A phenylalanine, set on a helix just after a histidine, a proline and an alanine, is the landmark of this site on a helix-turn-helix domain from Betaproteobacteria. A 92-residue minibinder faces it with its fourth and fifth helices. The structures here are predictions, and every statement about binding is inferred from them rather than measured.

Target: MKSRQADTQRRCSPAPADIRAGRERAGLNQIEAAGLLHVDMRLWQKWELGEREMHPAFWELFCIKTGAEK

Starting binder: SKNERMLKKVLREFEEKMKDDPDASKFAKEILKEGEKGIGKLLIKILEFLLERVEDPKKRRLIRLAINHFEEYPDDEEEQAFEIVIAFIKYL

The predicted pose of the binder on its target:
């Protein structure tokens, strides 16, 4: 049985498609978006491919920096 | 080790950001002396030090998100975990 684990942050993690849409709405390519978060473009690509789950805190920072938090 | 190297990178960014705080250097030395056992606990301590000094509600919420992660995943030693803390420090 699943306990009430930290999935609250993971369940709030953006889906890969939402990450891509957010980047495109901001008008950024993957290199630029990764640069905002000081991460490698390869990590960003893994997030958009669903190969790695994006931590909600990274997503929050991205939204703050691109003005999408409204 | 990788964890030690990443922790030192975090602390280097921390000390640069907090260079005007009289307690920051001593705090960083104490974190290094505790070693690698419980890296999540060490990152939480760094984040809590920042939380006590940051007033901007958006920045405080960001710090709390990171703290909550390490409270639920205290063994998270992925490079991404250190990078999120570094990114937050640079943003603050």
């Amino acid at each position: 049985m699943k306990s009430r684990q930290a999935d609250t942050q993971r369940r709030c993690s953006p889906a890969p498609a939402d990450i891509r849409a957010g980047r495109e709405r901001a008008g950024l390519n993957q290199i630029e978006a990764a640069g905002l978060l000081h991460v490698d473009m390869r990590l960003w690509q893994k997030w958009e491919l669903g190969e790695r789950e994006m931590h909600p805190a990274f997503w929050e920072l991205f939204c703050i920096k691109t003005g999408a938090e409204k | 080790s990788k964890n030690e190297r990443m922790l030192k990178k975090v602390l280097r960014e921390f000390e640069e950001k907090m260079k005007d705080d009289p307690d920051a250097s001593k705090f960083a030395k104490e974190i290094l002396k505790e070693g690698e056992k419980g890296i999540g606990k060490l990152l939480i301590k760094i984040l809590e030090f920042l939380l006590e000094r940051v007033e901007d509600p958006k920045k405080r919420r960001l710090i709390r998100l990171a703290i909550n992660h390490f409270e639920e995943y205290p063994d998270d030693e992925e490079e991404q975990a250190f990078e999120i803390v570094i990114a937050f420090i640079k943003y603050l």

Initially, binder Gln80 and Ile84 lie against that phenylalanine, Phe58, while binder Leu62, Leu65, Phe88 and Tyr91 cover the target helix from Ala57 to Lys65. Each design is compared with the template, meaning the best sequence so far.

The first design, Leu65Ile in the binder's fourth helix, is predicted to leave binding about the same. Both isomers rest against target Ala57 and Glu60, and the template keeps leucine.

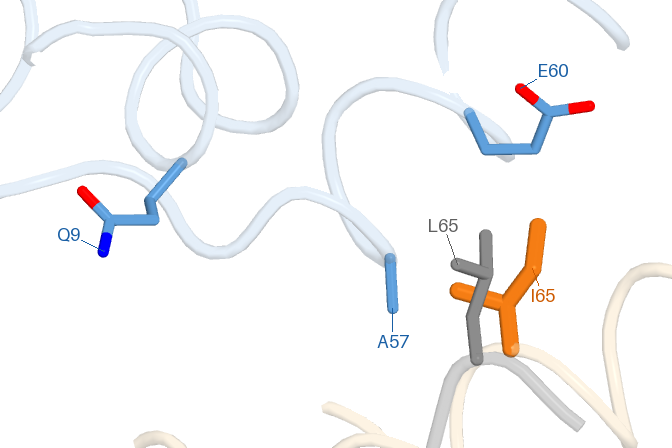
Leu65Ile beside target Gln9, Ala57 and Glu60, with the old side chain gray, the new one orange and target residues blue. Each close-up shows one of several predicted models, with close polar atoms joined by dashes; some don't hold up in repeat predictions, and the text doesn't count them.

Asn68Gln, a turn further along, makes no appreciable difference to predicted binding. The asparagine has no stable partner, and the longer amide only grazes target Arg11.

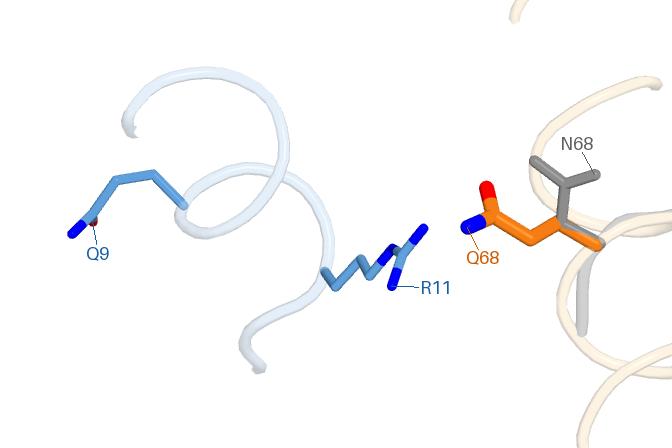
Asn68Gln with target Gln9 and Arg11.

Asn68Lys is also predicted to be neutral. Lysine finds no lasting contact either, which suggests that this position lies outside the working interface. Asn68 stays.

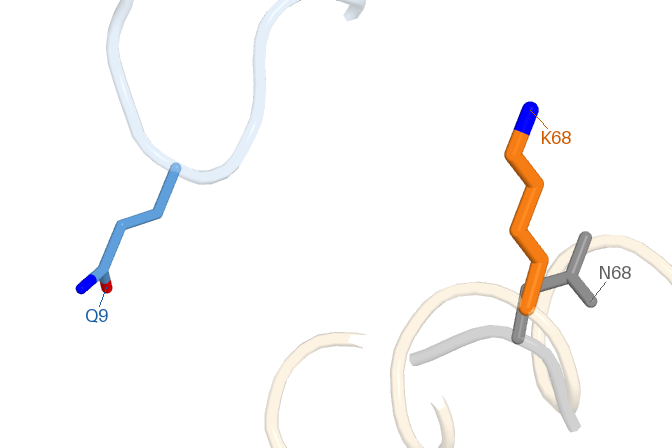
Asn68Lys with target Gln9.

Glu83Leu, in the fifth helix, is predicted to strengthen binding greatly. Where glutamate only brushes target Val39 and Phe58, leucine settles against both, and this nonpolar patch presumably prefers a hydrocarbon to a carboxylate that is costly to strip of water. Elsewhere, binder Glu77 and Glu79 gain salt bridges to target Arg52, while binder His69 loses its hydrogen bond to target His55 and meets Pro56. This becomes the template.

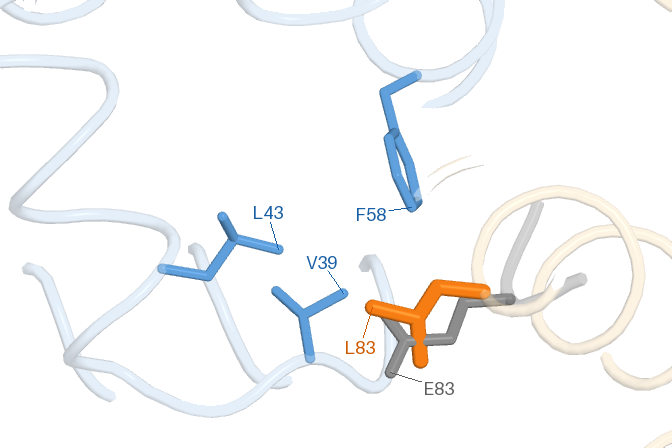
Glu83Leu with target Val39, Leu43 and Phe58.

Together, Glu77Asp in the loop before the fifth helix and Ile84Val within that helix are predicted to improve binding. The shorter acid retains the bridge to target Arg52, and valine keeps target Ala57 and Phe58 while releasing His55. Binder Phe70 now reaches that histidine, and binder Leu65 picks up target Arg11 and Ala57. This comparison cannot divide the credit, and both substitutions are carried forward.

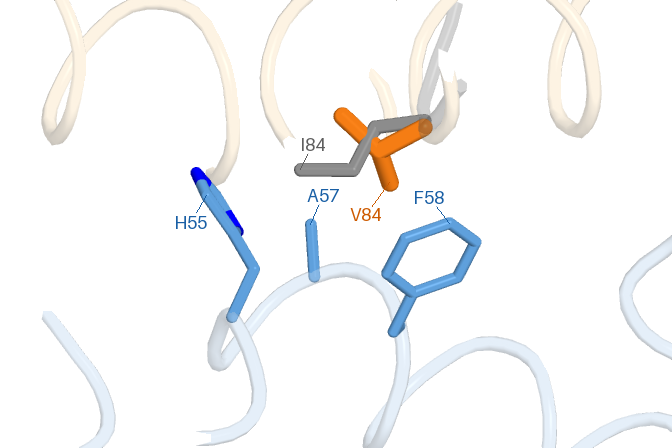
Ile84Val with target His55, Ala57 and Phe58.

Leu83Ile is predicted to weaken binding sharply. Either isomer touches target Phe58, though binder Leu65 now loses target Arg11 and Ala57. Branching next to the backbone may change how the helix sits, but the local contacts do not explain so large a drop. Leu83 stays.

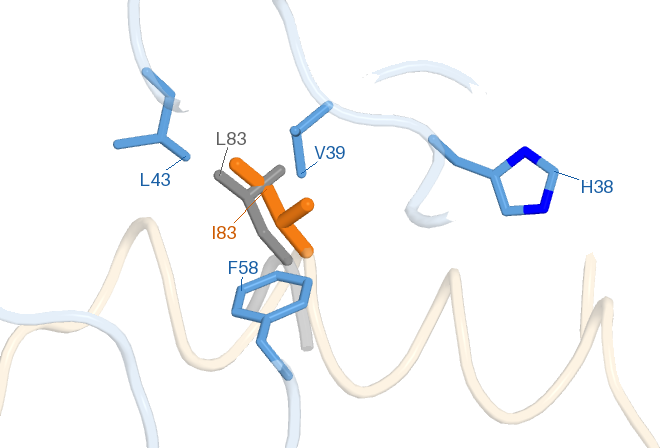
Leu83Ile with target His38, Val39, Leu43 and Phe58.

Combining Lys58Arg, in the fourth helix, with Leu83Gln is predicted to impair binding severely. Arginine stays against target Ile64 but lacks the lysine's salt bridge to Glu69. Glutamine reaches target Val39 and Phe58, yet puts a polar amide on a greasy surface. Either change could be responsible, and neither is kept.

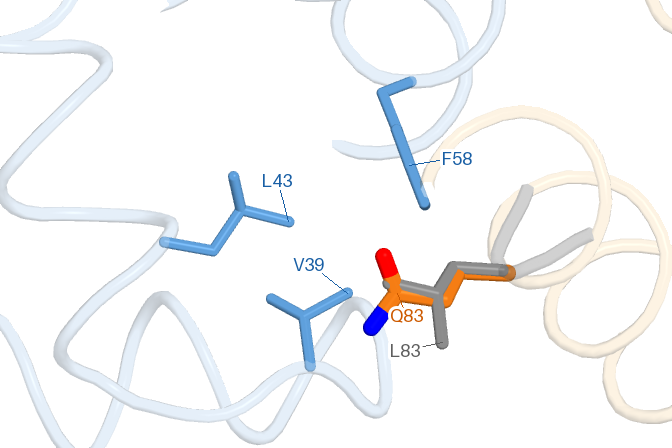
Leu83Gln with target Val39, Leu43 and Phe58.

The loop substitution Asp77Gln is predicted to weaken binding greatly. The neutral amide gives up the salt bridge to target Arg52 and finds no other partner. Binder Glu79 loses that arginine too, and binder His69 and Phe70 part from target Pro56 and His55, respectively. The aspartate, which is retained, seems to hold this whole end of the interface in place.

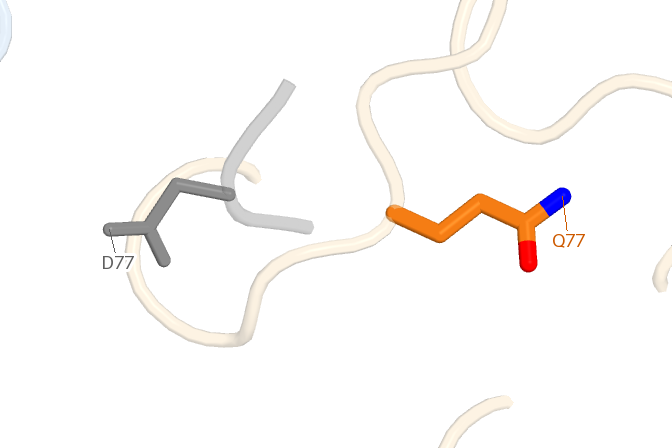
Asp77Gln, with the old binder laid onto the new pose and no target residue near enough to draw.

With Leu65Val, predicted binding hardly moves. The smaller side chain still meets target Arg11, Pro56 and Ala57, and losing Glu60 apparently costs little. The template is unchanged.

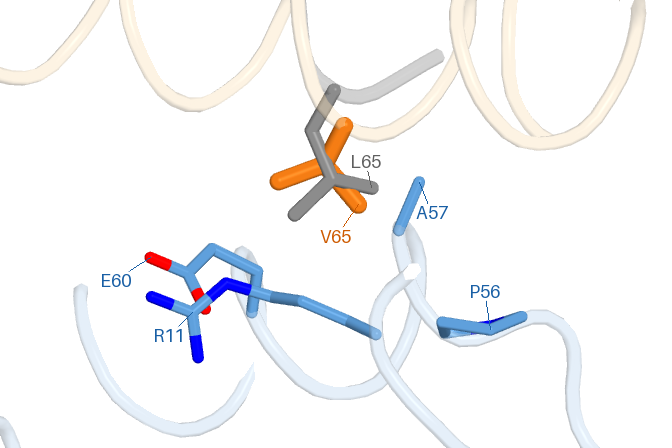
Leu65Val with target Arg11, Pro56, Ala57 and Glu60.

Leu65Glu is likewise predicted to neither strengthen nor weaken binding. The leucine's packing gives way to a salt bridge with target Arg10, at the price of a like charge near target Glu60, and binder Arg61 gains a bridge to target Glu69. These effects may roughly cancel, and leucine remains.

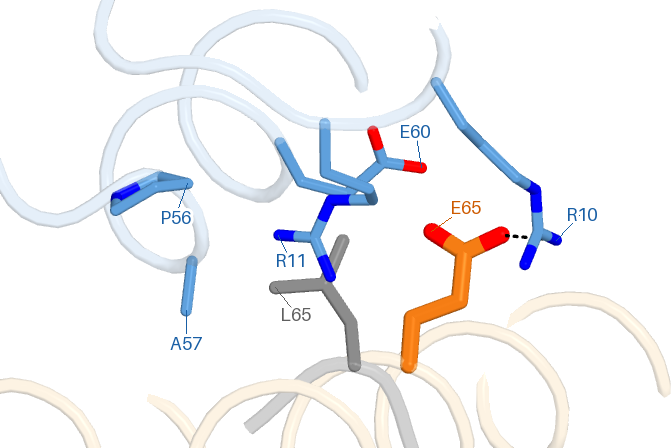
Leu65Glu with target Arg10, Arg11, Pro56, Ala57 and Glu60.

Asp77Glu is predicted to impair binding markedly. The charge is the same, yet binder residues 77 and 79 both lose target Arg52, and binder Phe70 leaves target His55. Glutamate does make this bridge in the earlier template carrying Ile84, so its length is not prohibitive in itself. The shorter acid appears to matter at least alongside Val84, and it stays.

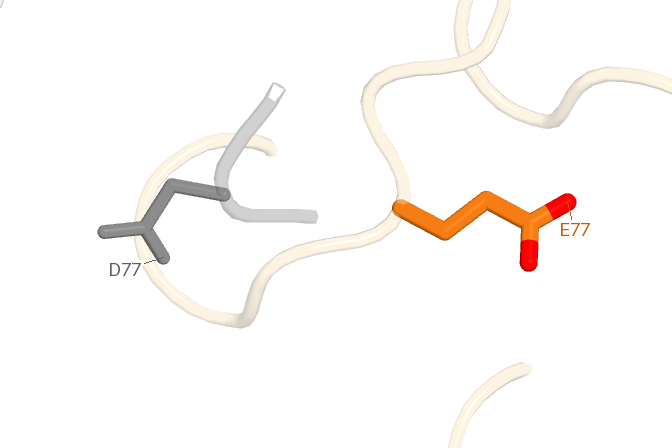
Asp77Glu, with the old binder superposed on the new pose and no target residue close enough to show.

Val84Tyr is predicted to weaken binding by a wide margin. The ring keeps target Ala57 and Phe58 and extends to Leu61, but binder Leu62 loses its own hold on Leu61, and binder Leu65 loses target Arg11. The added bulk probably crowds a closely fitting surface, and the template keeps valine.

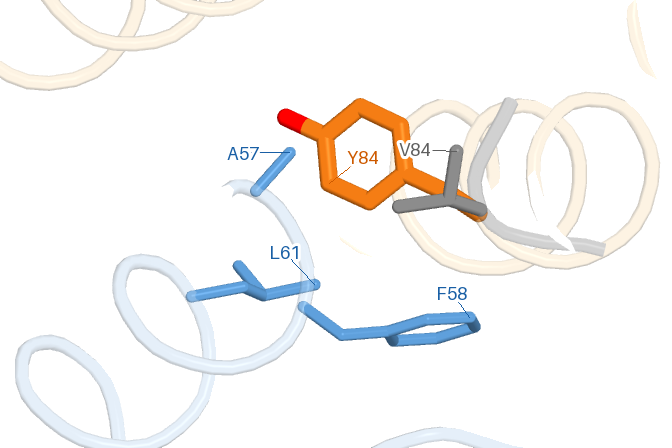
Val84Tyr with target Ala57, Phe58 and Leu61.

A design pairing Phe70Ile in the fourth helix with Gln80Met in the fifth is predicted to impair binding greatly. Isoleucine loses the phenylalanine's contact with target His55. In the template, Gln80 leans on target Trp47 and hydrogen-bonds to the backbone of Glu53 and His55; methionine lies against target Leu43, His55 and Phe58 but cannot replace those bonds. The bridge from binder Glu79 to target Arg52 also goes. Lost polar anchoring is a plausible cause, although neither substitution is tested alone, and both are dropped.

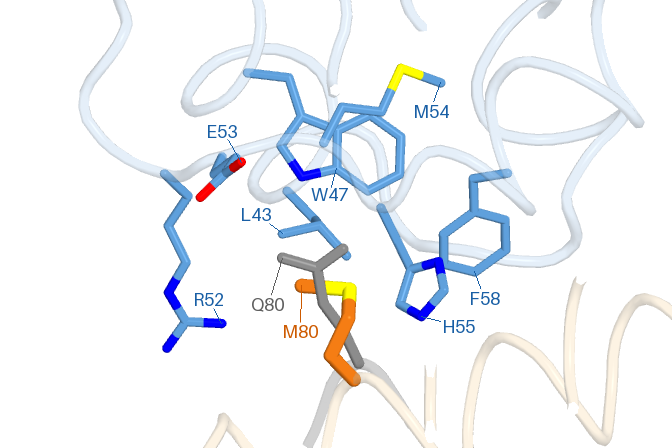
Gln80Met with target Leu43, Trp47, Glu53, His55 and Phe58 among the residues shown.

Phe88Ile, in the fifth helix, is predicted to strengthen binding. The phenyl ring presses on target Ala57 and Leu61, whereas isoleucine only skims them, so its own contacts do not explain the gain. Removing bulk may let the neighbors settle: binder Leu62 gains target Ala57 while losing Ile64, and binder Gln80 gains target Phe58, although binder Tyr91 leaves target Lys65. Ile88 joins the template.

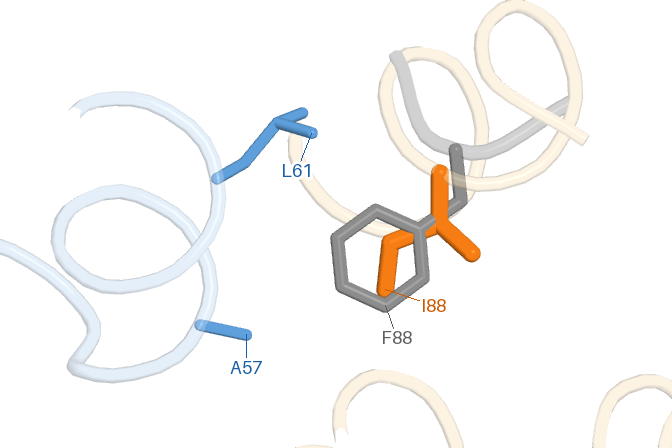
Phe88Ile with target Ala57 and Leu61.

His69Gly, in the fourth helix, is predicted to leave binding essentially unchanged. Histidine lies across target His55 and Pro56, while glycine makes only a glancing contact with His55. The ring seems to contribute little here, but the template retains it.

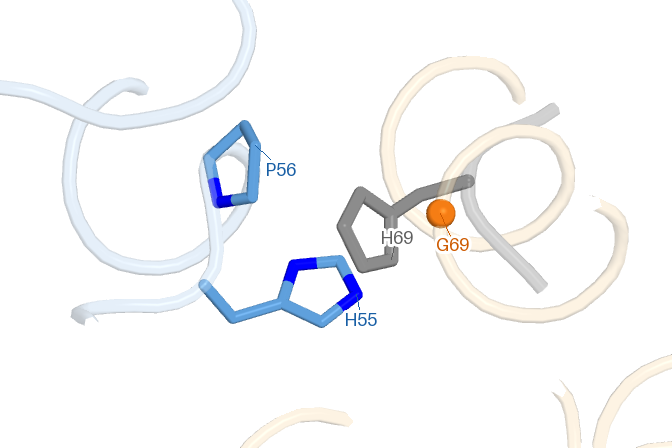
His69Gly with target His55 and Pro56.

Leu65Ile together with the loop substitution Tyr73Asn has little effect on predicted binding. Isoleucine preserves the contacts with target Pro56, Ala57 and Glu60, and asparagine gives up only the tyrosine's faint touch on target Arg10. Neither is adopted.

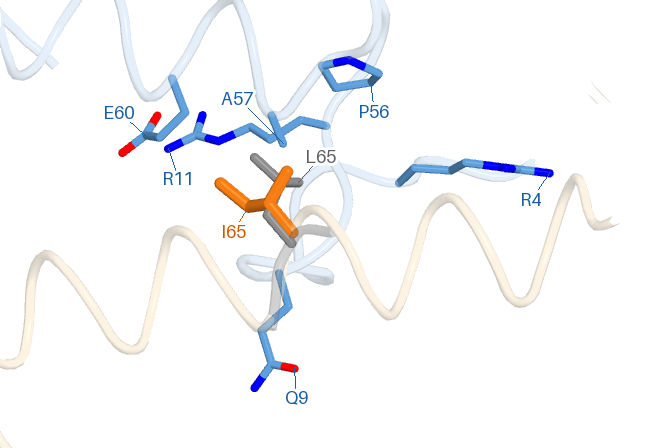
Leu65Ile with target Arg4, Gln9, Arg11, Pro56, Ala57 and Glu60.

The best design of the series carries Glu77Asp, Glu83Leu, Ile84Val and Phe88Ile. It is predicted to bind far better than the starting sequence, and its interface is modelled with confidence.

Final binder: SKNERMLKKVLREFEEKMKDDPDASKFAKEILKEGEKGIGKLLIKILEFLLERVEDPKKRRLIRLAINHFEEYPDDDEEQAFLVVIAIIKYL

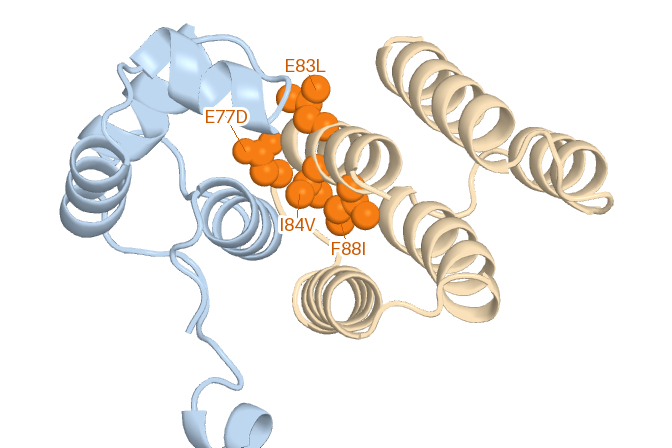
The final complex, with the target pale blue, the binder pale orange and the side chains that differ from the start as orange spheres.

Against this target, the predictions favor a closely fitted aliphatic core with polar anchors beside it. Binder position 83 does best with leucine against target Val39 and Phe58, position 84 suits a compact side chain over target His55, Ala57 and Phe58, and position 88 prefers isoleucine to phenylalanine. At one end, binder Asp77 and Glu79 pair with target Arg52, and binder Gln80 hydrogen-bonds to the target backbone. At the other, binder Leu62 and Tyr91 cover target Leu61, and binder Lys58 pairs with target Glu69. Keeping Gln80, Phe70 and Lys58 looks prudent, though the evidence comes only from paired substitutions.

Binder positions 65, 68, 69 and 73 tolerate the changes tried. What the predictions advise against is glutamate or isoleucine at 83, and possibly glutamine; a large ring such as tyrosine at 84; and, with Val84 in place, either lengthening or neutralizing the aspartate at 77.